An isoleucine on a loop of the target, a HicB-like antitoxin domain protein, lies where the two chains of a designed antibody Fv meet. Around it are strands bearing a glutamate and small hydroxyl side chains, and a helix bearing an asparagine and aromatic rings.

The target sequence is: MVSYTVIIETGKHNCSAYCPDLPGVIATGRTQEETFENMKSAITFHLEGLLEDNQEIPTPVSKAKTIRISRKHLCETVPA

The starting design is: VH: QITLKESGPTLVKPTQTLTLTCTFSGFSLSTSGVILSWIRQPPGKALEWLASIWWNDYKFYNPSLKSRLTVTKDTSKNQVVLTMTNMDPVDTATYYCARITPRDSNYWGQGTLVTVSS VL: DIQMTQSPSSLSTSVGDRVTITCRASQDILTLLAWYQQKPGKAPKLLIYDATFLDSGVASRFSGSGSGTDFTFTISSLQPEDVATYFCQQIAYGLITFGQGTKLEIK

In silico complex, binder last:
Amino acid sequence: MVSYTVIIETGKHNCSAYCPDLPGVIATGRTQEETFENMKSAITFHLEGLLEDNQEIPTPVSKAKTIRISRKHLCETVPA
Amino acid sequence: QITLKESGPTLVKPTQTLTLTCTFSGFSLSTSGVILSWIRQPPGKALEWLASIWWNDYKFYNPSLKSRLTVTKDTSKNQVVLTMTNMDPVDTATYYCARITPRDSNYWGQGTLVTVSS
Amino acid sequence: DIQMTQSPSSLSTSVGDRVTITCRASQDILTLLAWYQQKPGKAPKLLIYDATFLDSGVASRFSGSGSGTDFTFTISSLQPEDVATYFCQQIAYGLITFGQGTKLEIK
């Protein structure tokens, strides 16, 4: 079992995704959910290709976190 | 307005190293999804991709040319630089830089013809 | 390495006719395919991205379809200004591959 971090981005007409630990692996979709499923397929196919070529599967080292910043705090600390 | 422009020598002798600069405006190479690529087209022939540099610093090279190519960026100057070593007359082509994203339109420079001859 | 096989290599037909061009990828590229138009002496112009989405300002007579390995580009009614070379481009797994092109002419 191996877990990779996926970043999903919204565009004008579609969404896209990439994986920081798997260079070059991307997917698109009409929605975030479709993009995620397509990304799962792309990652799976890529990893299978690496194994077929007797290459190591990259170790996941990226994590994603959400940081919440109060806009009120920002306004209080920014000079007028 | 997004623009890209290729610059560098138009005549190169065999065995020399070609250095081309793509100067762009209207976008940041750091914007997620932006891929800046070098593509060439020999006269009357198909397009051939050379190299790409991604917004997150991934670099990819055409496998058949990888030993001859280096791509770098200078975000402070809005430039991407291609270096290609050991030039040969068969490398005579129009060289393009292009901005590509998977979610949006792309943009090409006008191209620059590089002739390799004695 | 992903190969793109485009057909036909050339096509001569009449104004108003339906034009169909195909690209086949050597492996699954999902929808990561674009279609371009190129006129002599000019840089390529994007028509369709992500297999099916028409680029802004591109005429509605152009369309694209397909996913996986088989992709189709269509001009519903050929116009005189459509004389050009057309080609596909993929960007799966960080590599870019172009089809060899289809030269479109009017009889």

Antibody residues are marked HC (heavy chain) or LC (light chain) and numbered sequentially along each chain; unmarked residues belong to the target. All structures and binding effects here are computed, not measured. Each mutant is compared with the parent, the best design so far, which changes only where stated.

HC Arg103 to Met is predicted to be unfavorable for binding. In CDR-H3, the arginine forms a salt bridge with Glu9, hydrogen-bonds to Ser16 and lies against Gly11 and Cys15. Methionine is long but cannot replace those polar bonds, which may explain why the mutant has no reliable pose.

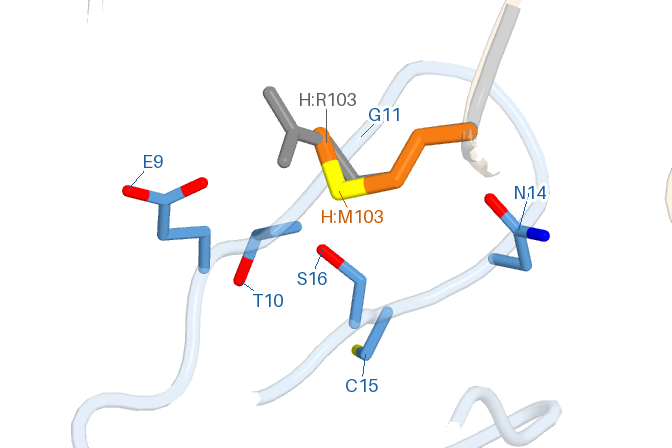
HC Arg103 (gray) to Met (orange), with target residues including Glu9 and Ser16 in blue. These views use one predicted model apiece and draw its polar contacts as dashes; the text goes by what most predictions agree on, which may be fewer bonds.

With HC Trp54 to Phe and HC Arg103 to Asn, predicted affinity is far lower than the parent's. The CDR-H2 tryptophan covers Gly24 and Ile26. Phenylalanine offers less surface, and asparagine cannot form the salt bridge. No clear binding mode emerges, and either mutation could contribute.

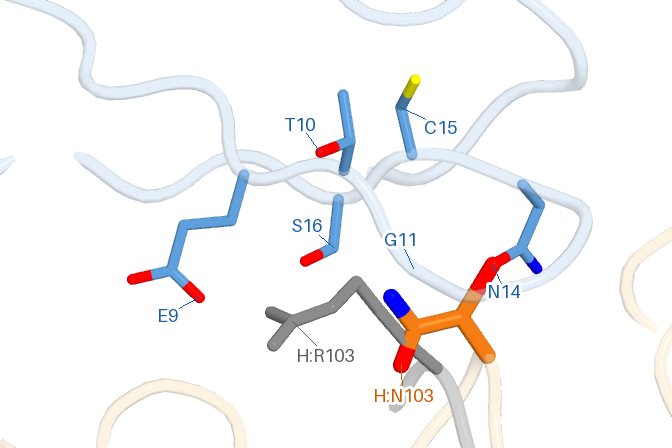
HC Arg103 to Asn, shown with Glu9, Cys15 and Ser16.

HC Gly33 to His is, in a word, neutral in the prediction. The CDR-H1 glycine only grazes Glu9, whereas histidine rests against it and adds a hydrogen bond. The cost of stripping water from polar groups may cancel that gain.

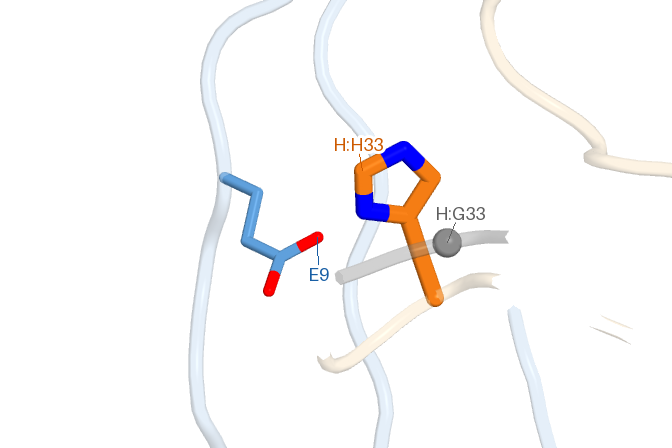
HC Gly33 to His, shown with Glu9.

The computed effect of HC Asn56 to Ile with HC Arg103 to Glu is a large reduction in binding. The CDR-H2 asparagine merely brushes Tyr18, while the glutamate puts a negative charge where Glu9 had a positive partner. Repulsion is plausible, but the pose is uncertain and the mutations are not separated.

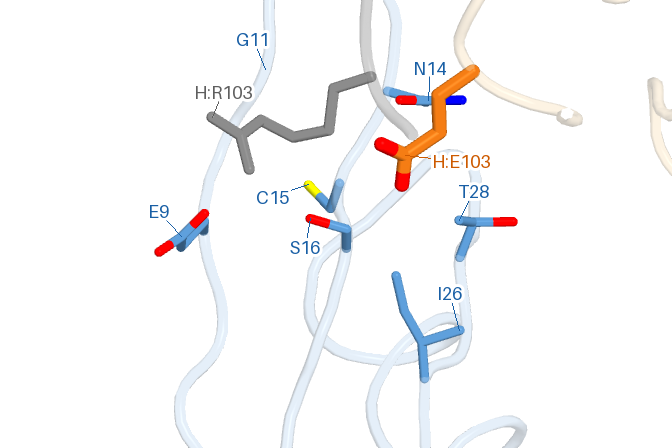
HC Arg103 to Glu, shown with Glu9, Ser16 and Ile26.

LC Gln27 to Lys is predicted to leave binding about unchanged. The CDR-L1 glutamine leans on Phe45 of the helix, and lysine finds no lasting partner. Elsewhere, HC Ser32 gains a hydrogen bond to Tyr18. The lost contact seems either minor or compensated.

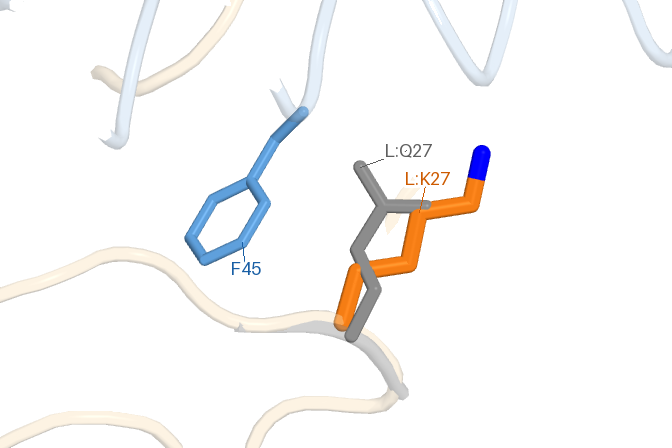
LC Gln27 to Lys, shown with Phe45.

Set against the parent, the mutant with HC Tyr58 to Arg and HC Arg103 to Met is expected to bind far more weakly. The CDR-H2 tyrosine lies on Pro23 and hydrogen-bonds to the Pro20 backbone; the mutant cannot be placed with confidence. The loss exceeds that from methionine alone, suggesting that the new arginine adds a penalty.

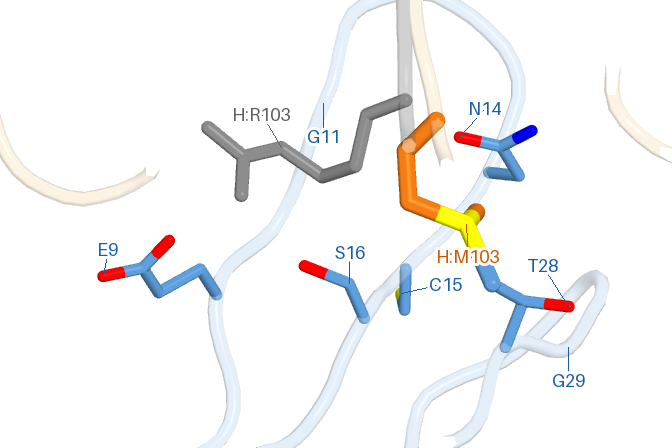
HC Arg103 to Met, shown with Glu9, Ser16 and Thr28.

LC Leu32 to Ser is modelled as strongly unfavorable. This CDR-L1 leucine meets Ile26, one branched hydrocarbon against another. Small, polar serine probably leaves that surface poorly covered, and this mutation alone is enough to make the pose uncertain.

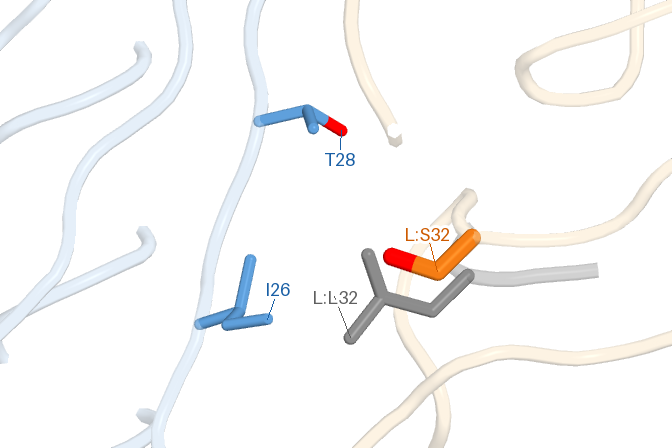
LC Leu32 to Ser, shown with Ile26 and Thr28.

With LC Tyr49 to Phe and LC Tyr93 to Pro, predicted affinity appears much the same as the parent's. The framework tyrosine skims His13 and Asn14, and phenylalanine settles against His13. In CDR-L3, proline keeps Val25 and His46 but loses Phe45 and the backbone hydrogen bond with Gly24, consistent with its lack of an amide hydrogen. Gain and loss may balance.

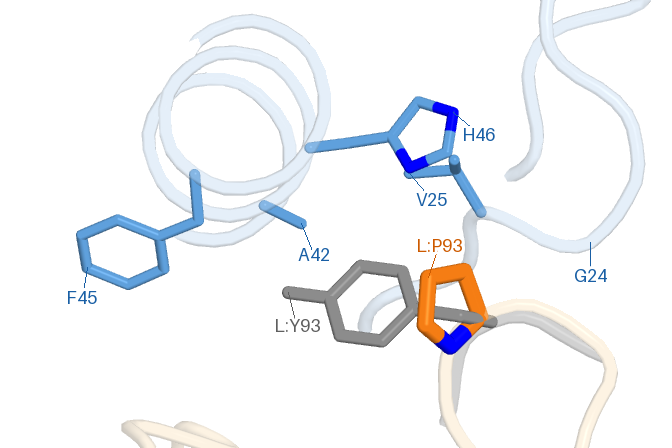
LC Tyr93 to Pro, shown with Gly24, Val25, Phe45 and His46.

For LC Leu30 to Gln, the computed verdict is brief: far better. The CDR-L1 leucine makes only glancing contact with Ile26, Ala27, Asn38 and Ala42. Glutamine lies against Asn38 and hydrogen-bonds to its backbone, apparently replacing a loose fit with a directional anchor on the helix. HC Arg103 loses touch with Cys15. This mutant becomes the parent.

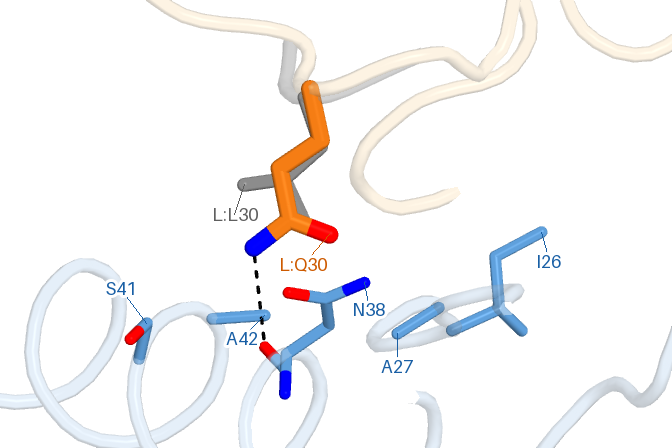
LC Leu30 to Gln, shown with Ile26, Ala27, Asn38 and Ala42.

The predicted effect of HC Gly33 to Pro with HC Tyr58 to Leu is roughly neutral. Proline only brushes Glu9 and Ser16, while leucine keeps the Pro23 contact without the bond to Pro20. Elsewhere, HC Arg103 regains Cys15 and bonds to the Thr10 backbone, and LC Tyr49 loses a hydrogen bond to His13.

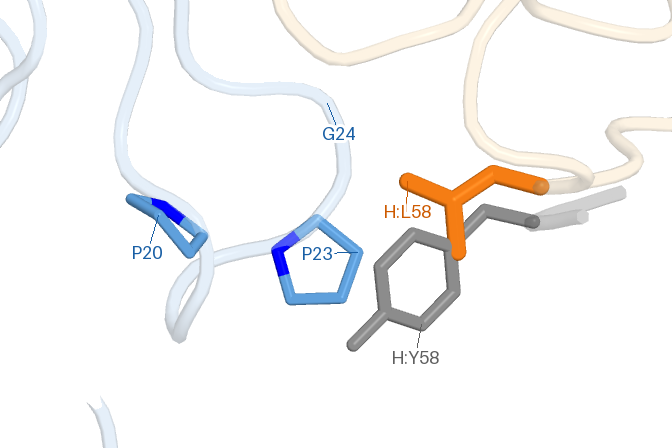
HC Tyr58 to Leu, shown with Pro20, Pro23 and Gly24.

HC Ser32 to Tyr with LC Gly94 to Tyr is predicted to weaken binding greatly. In the parent, the serine hydrogen-bonds to Glu9 and Tyr18, and the glycine pairs backbone to backbone with Gly24. A bulky ring could crowd either site, though without a dependable pose the cause stays open.

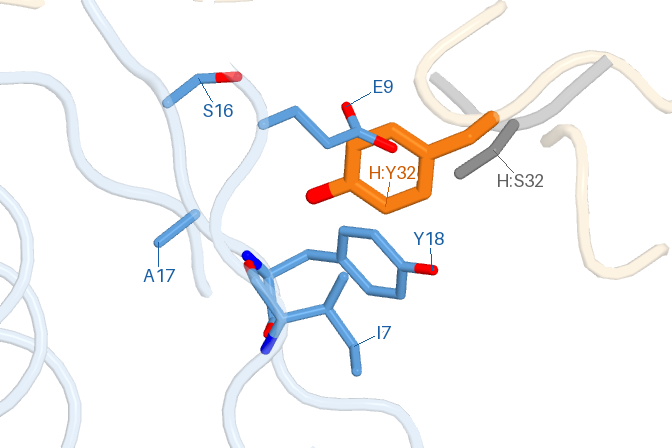
HC Ser32 to Tyr, laid onto the parent's pose, with Glu9, Ser16 and Tyr18.

The mutant with HC Arg103 to Met and HC Asn106 to Asp is expected to bind more weakly than the parent. Methionine lies along Thr10, Gly11, Cys15 and Ser16, but the Glu9 salt bridge and Ser16 hydrogen bond are gone. Neither residue at HC 106 engages the target steadily. As the single mutant also suggests, nonpolar contact seems a poor substitute for the charge pair.

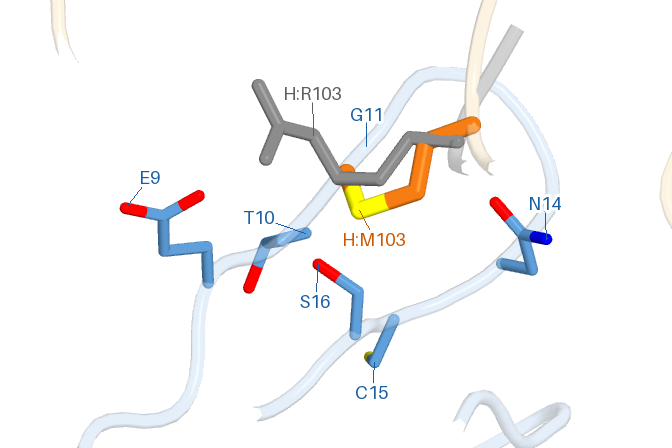
HC Arg103 to Met, shown with Glu9, Thr10, Gly11, Cys15 and Ser16.

LC Tyr49 to Val with LC Asp50 to Ser is computed to be highly unfavorable. Valine scarcely reaches His13, to which the tyrosine hydrogen-bonds. In CDR-L2, serine keeps the aspartate's bond to Asn14 but gives up its bond and packing with Thr28. HC Arg103 also packs less closely on Glu9. Both replacements may simply be too short.

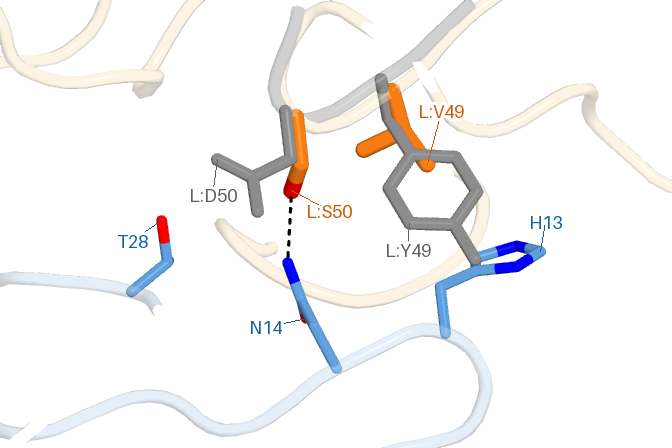
LC Tyr49 to Val and LC Asp50 to Ser, shown with His13, Asn14 and Thr28.

With HC Arg103 to Phe and LC Gln30 to Leu, predicted affinity falls far below the parent's. Nonpolar side chains replace the polar partners of both Glu9 and the Asn38 backbone. No trustworthy pose results, probably because both anchors are removed at once.

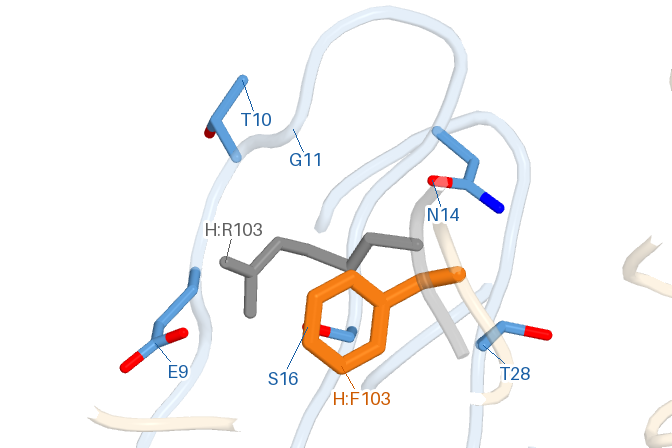
HC Arg103 to Phe, shown with Glu9, Asn14 and Ser16.

HC Tyr58 to Ala can be summed up as neutral in the prediction. Alanine still touches Pro23 but cannot bond to Pro20, and LC Tyr93 picks up Ala42. As with leucine here, the ring and its hydroxyl appear dispensable.

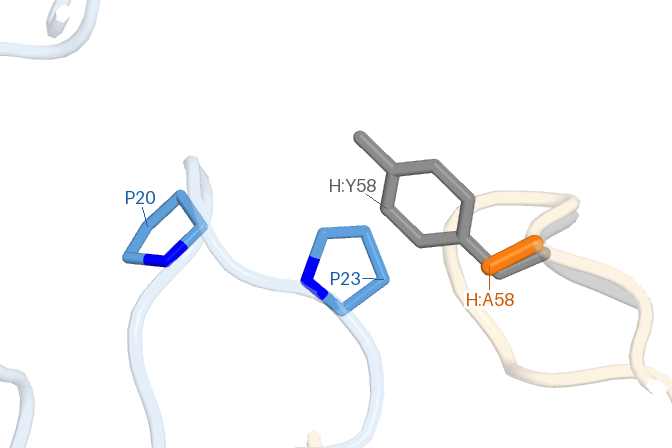
HC Tyr58 to Ala, shown with Pro20 and Pro23.

The computed effect of HC Gly33 to Phe with HC Asn56 to Asp is an improvement in binding. Where glycine hardly reaches Glu9, phenylalanine spreads across Glu9, Ser16, Ala17, Tyr18 and Ile26. The aspartate just grazes Pro23, where asparagine had no stable contact. Filling space over the strands is the likelier cause, although neither mutation is tested alone. LC Tyr93 gains Ala42, HC Tyr58 loses its bond to Pro20, and HC Arg103 retains only its salt bridge. Both mutations pass into the new parent.

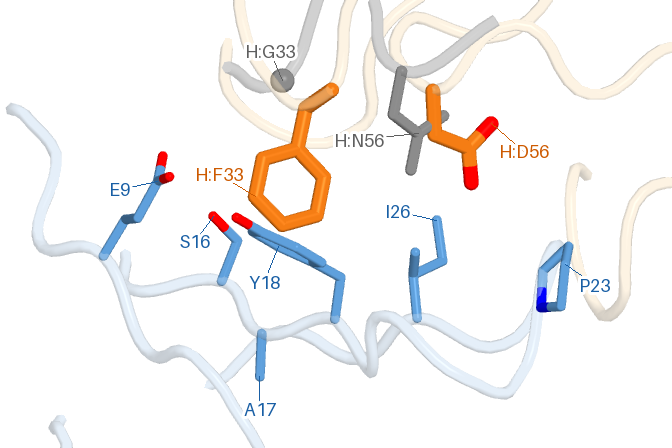
HC Gly33 to Phe and HC Asn56 to Asp, shown with Glu9, Ser16, Tyr18, Pro23 and Ile26.

HC Arg103 to Met with LC Gln30 to Leu is predicted to weaken binding. Methionine rests on Ser16 instead of pairing with Glu9, and leucine touches Ala27 instead of bonding to Asn38. The polar anchors still seem to matter with HC Phe33 in place.

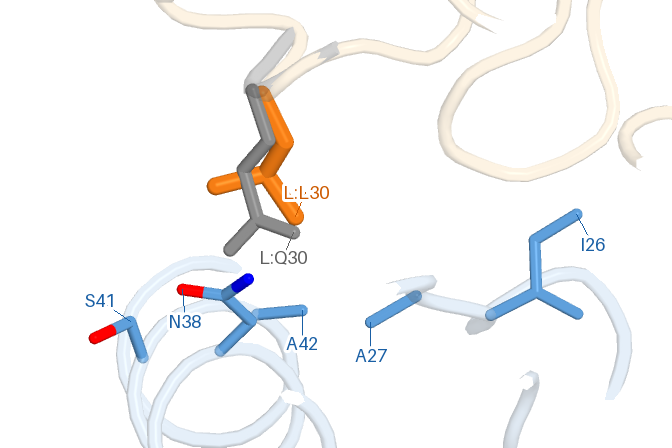
LC Gln30 to Leu, shown with Ala27, Asn38 and Ala42.

The best design carries LC Leu30 to Gln, HC Gly33 to Phe and HC Asn56 to Asp. It has a confidently modelled interface and is predicted to bind far better than the starting design.

Its sequence is: VH: QITLKESGPTLVKPTQTLTLTCTFSGFSLSTSFVILSWIRQPPGKALEWLASIWWDDYKFYNPSLKSRLTVTKDTSKNQVVLTMTNMDPVDTATYYCARITPRDSNYWGQGTLVTVSS VL: DIQMTQSPSSLSTSVGDRVTITCRASQDIQTLLAWYQQKPGKAPKLLIYDATFLDSGVASRFSGSGSGTDFTFTISSLQPEDVATYFCQQIAYGLITFGQGTKLEIK

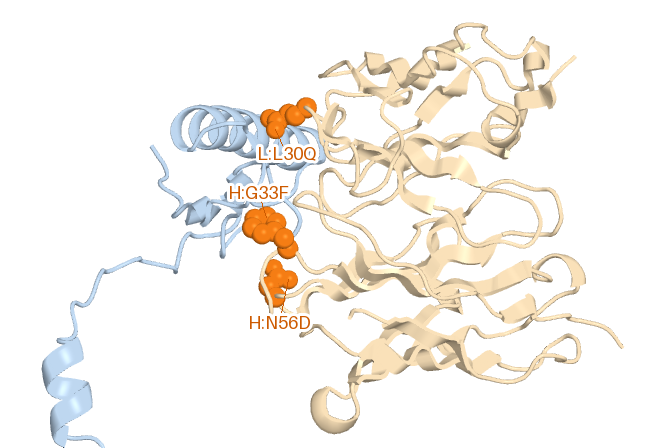
The final complex, with the target pale blue, the antibody pale orange and the mutated side chains as orange spheres.

Against this target, the predictions favor a nonpolar cover for Ile26 surrounded by specific polar partners. Single mutants support leucine at LC 32 against Ile26, arginine at HC 103 for Glu9, and glutamine at LC 30 for the Asn38 backbone. Double mutants suggest, less directly, phenylalanine at HC 33 over the strands (accompanied by HC Asp56), tryptophan at HC 54, and LC Tyr49 with LC Asp50 facing His13, Asn14 and Thr28.

There is latitude at LC 27, at HC 58 for smaller nonpolar residues, and for LC Phe49 together with LC Pro93. The predictions disfavor removing or reversing the charge at HC 103, placing a small polar residue at LC 32, shortening LC 49 and LC 50 together, and putting large rings at both HC 32 and LC 94.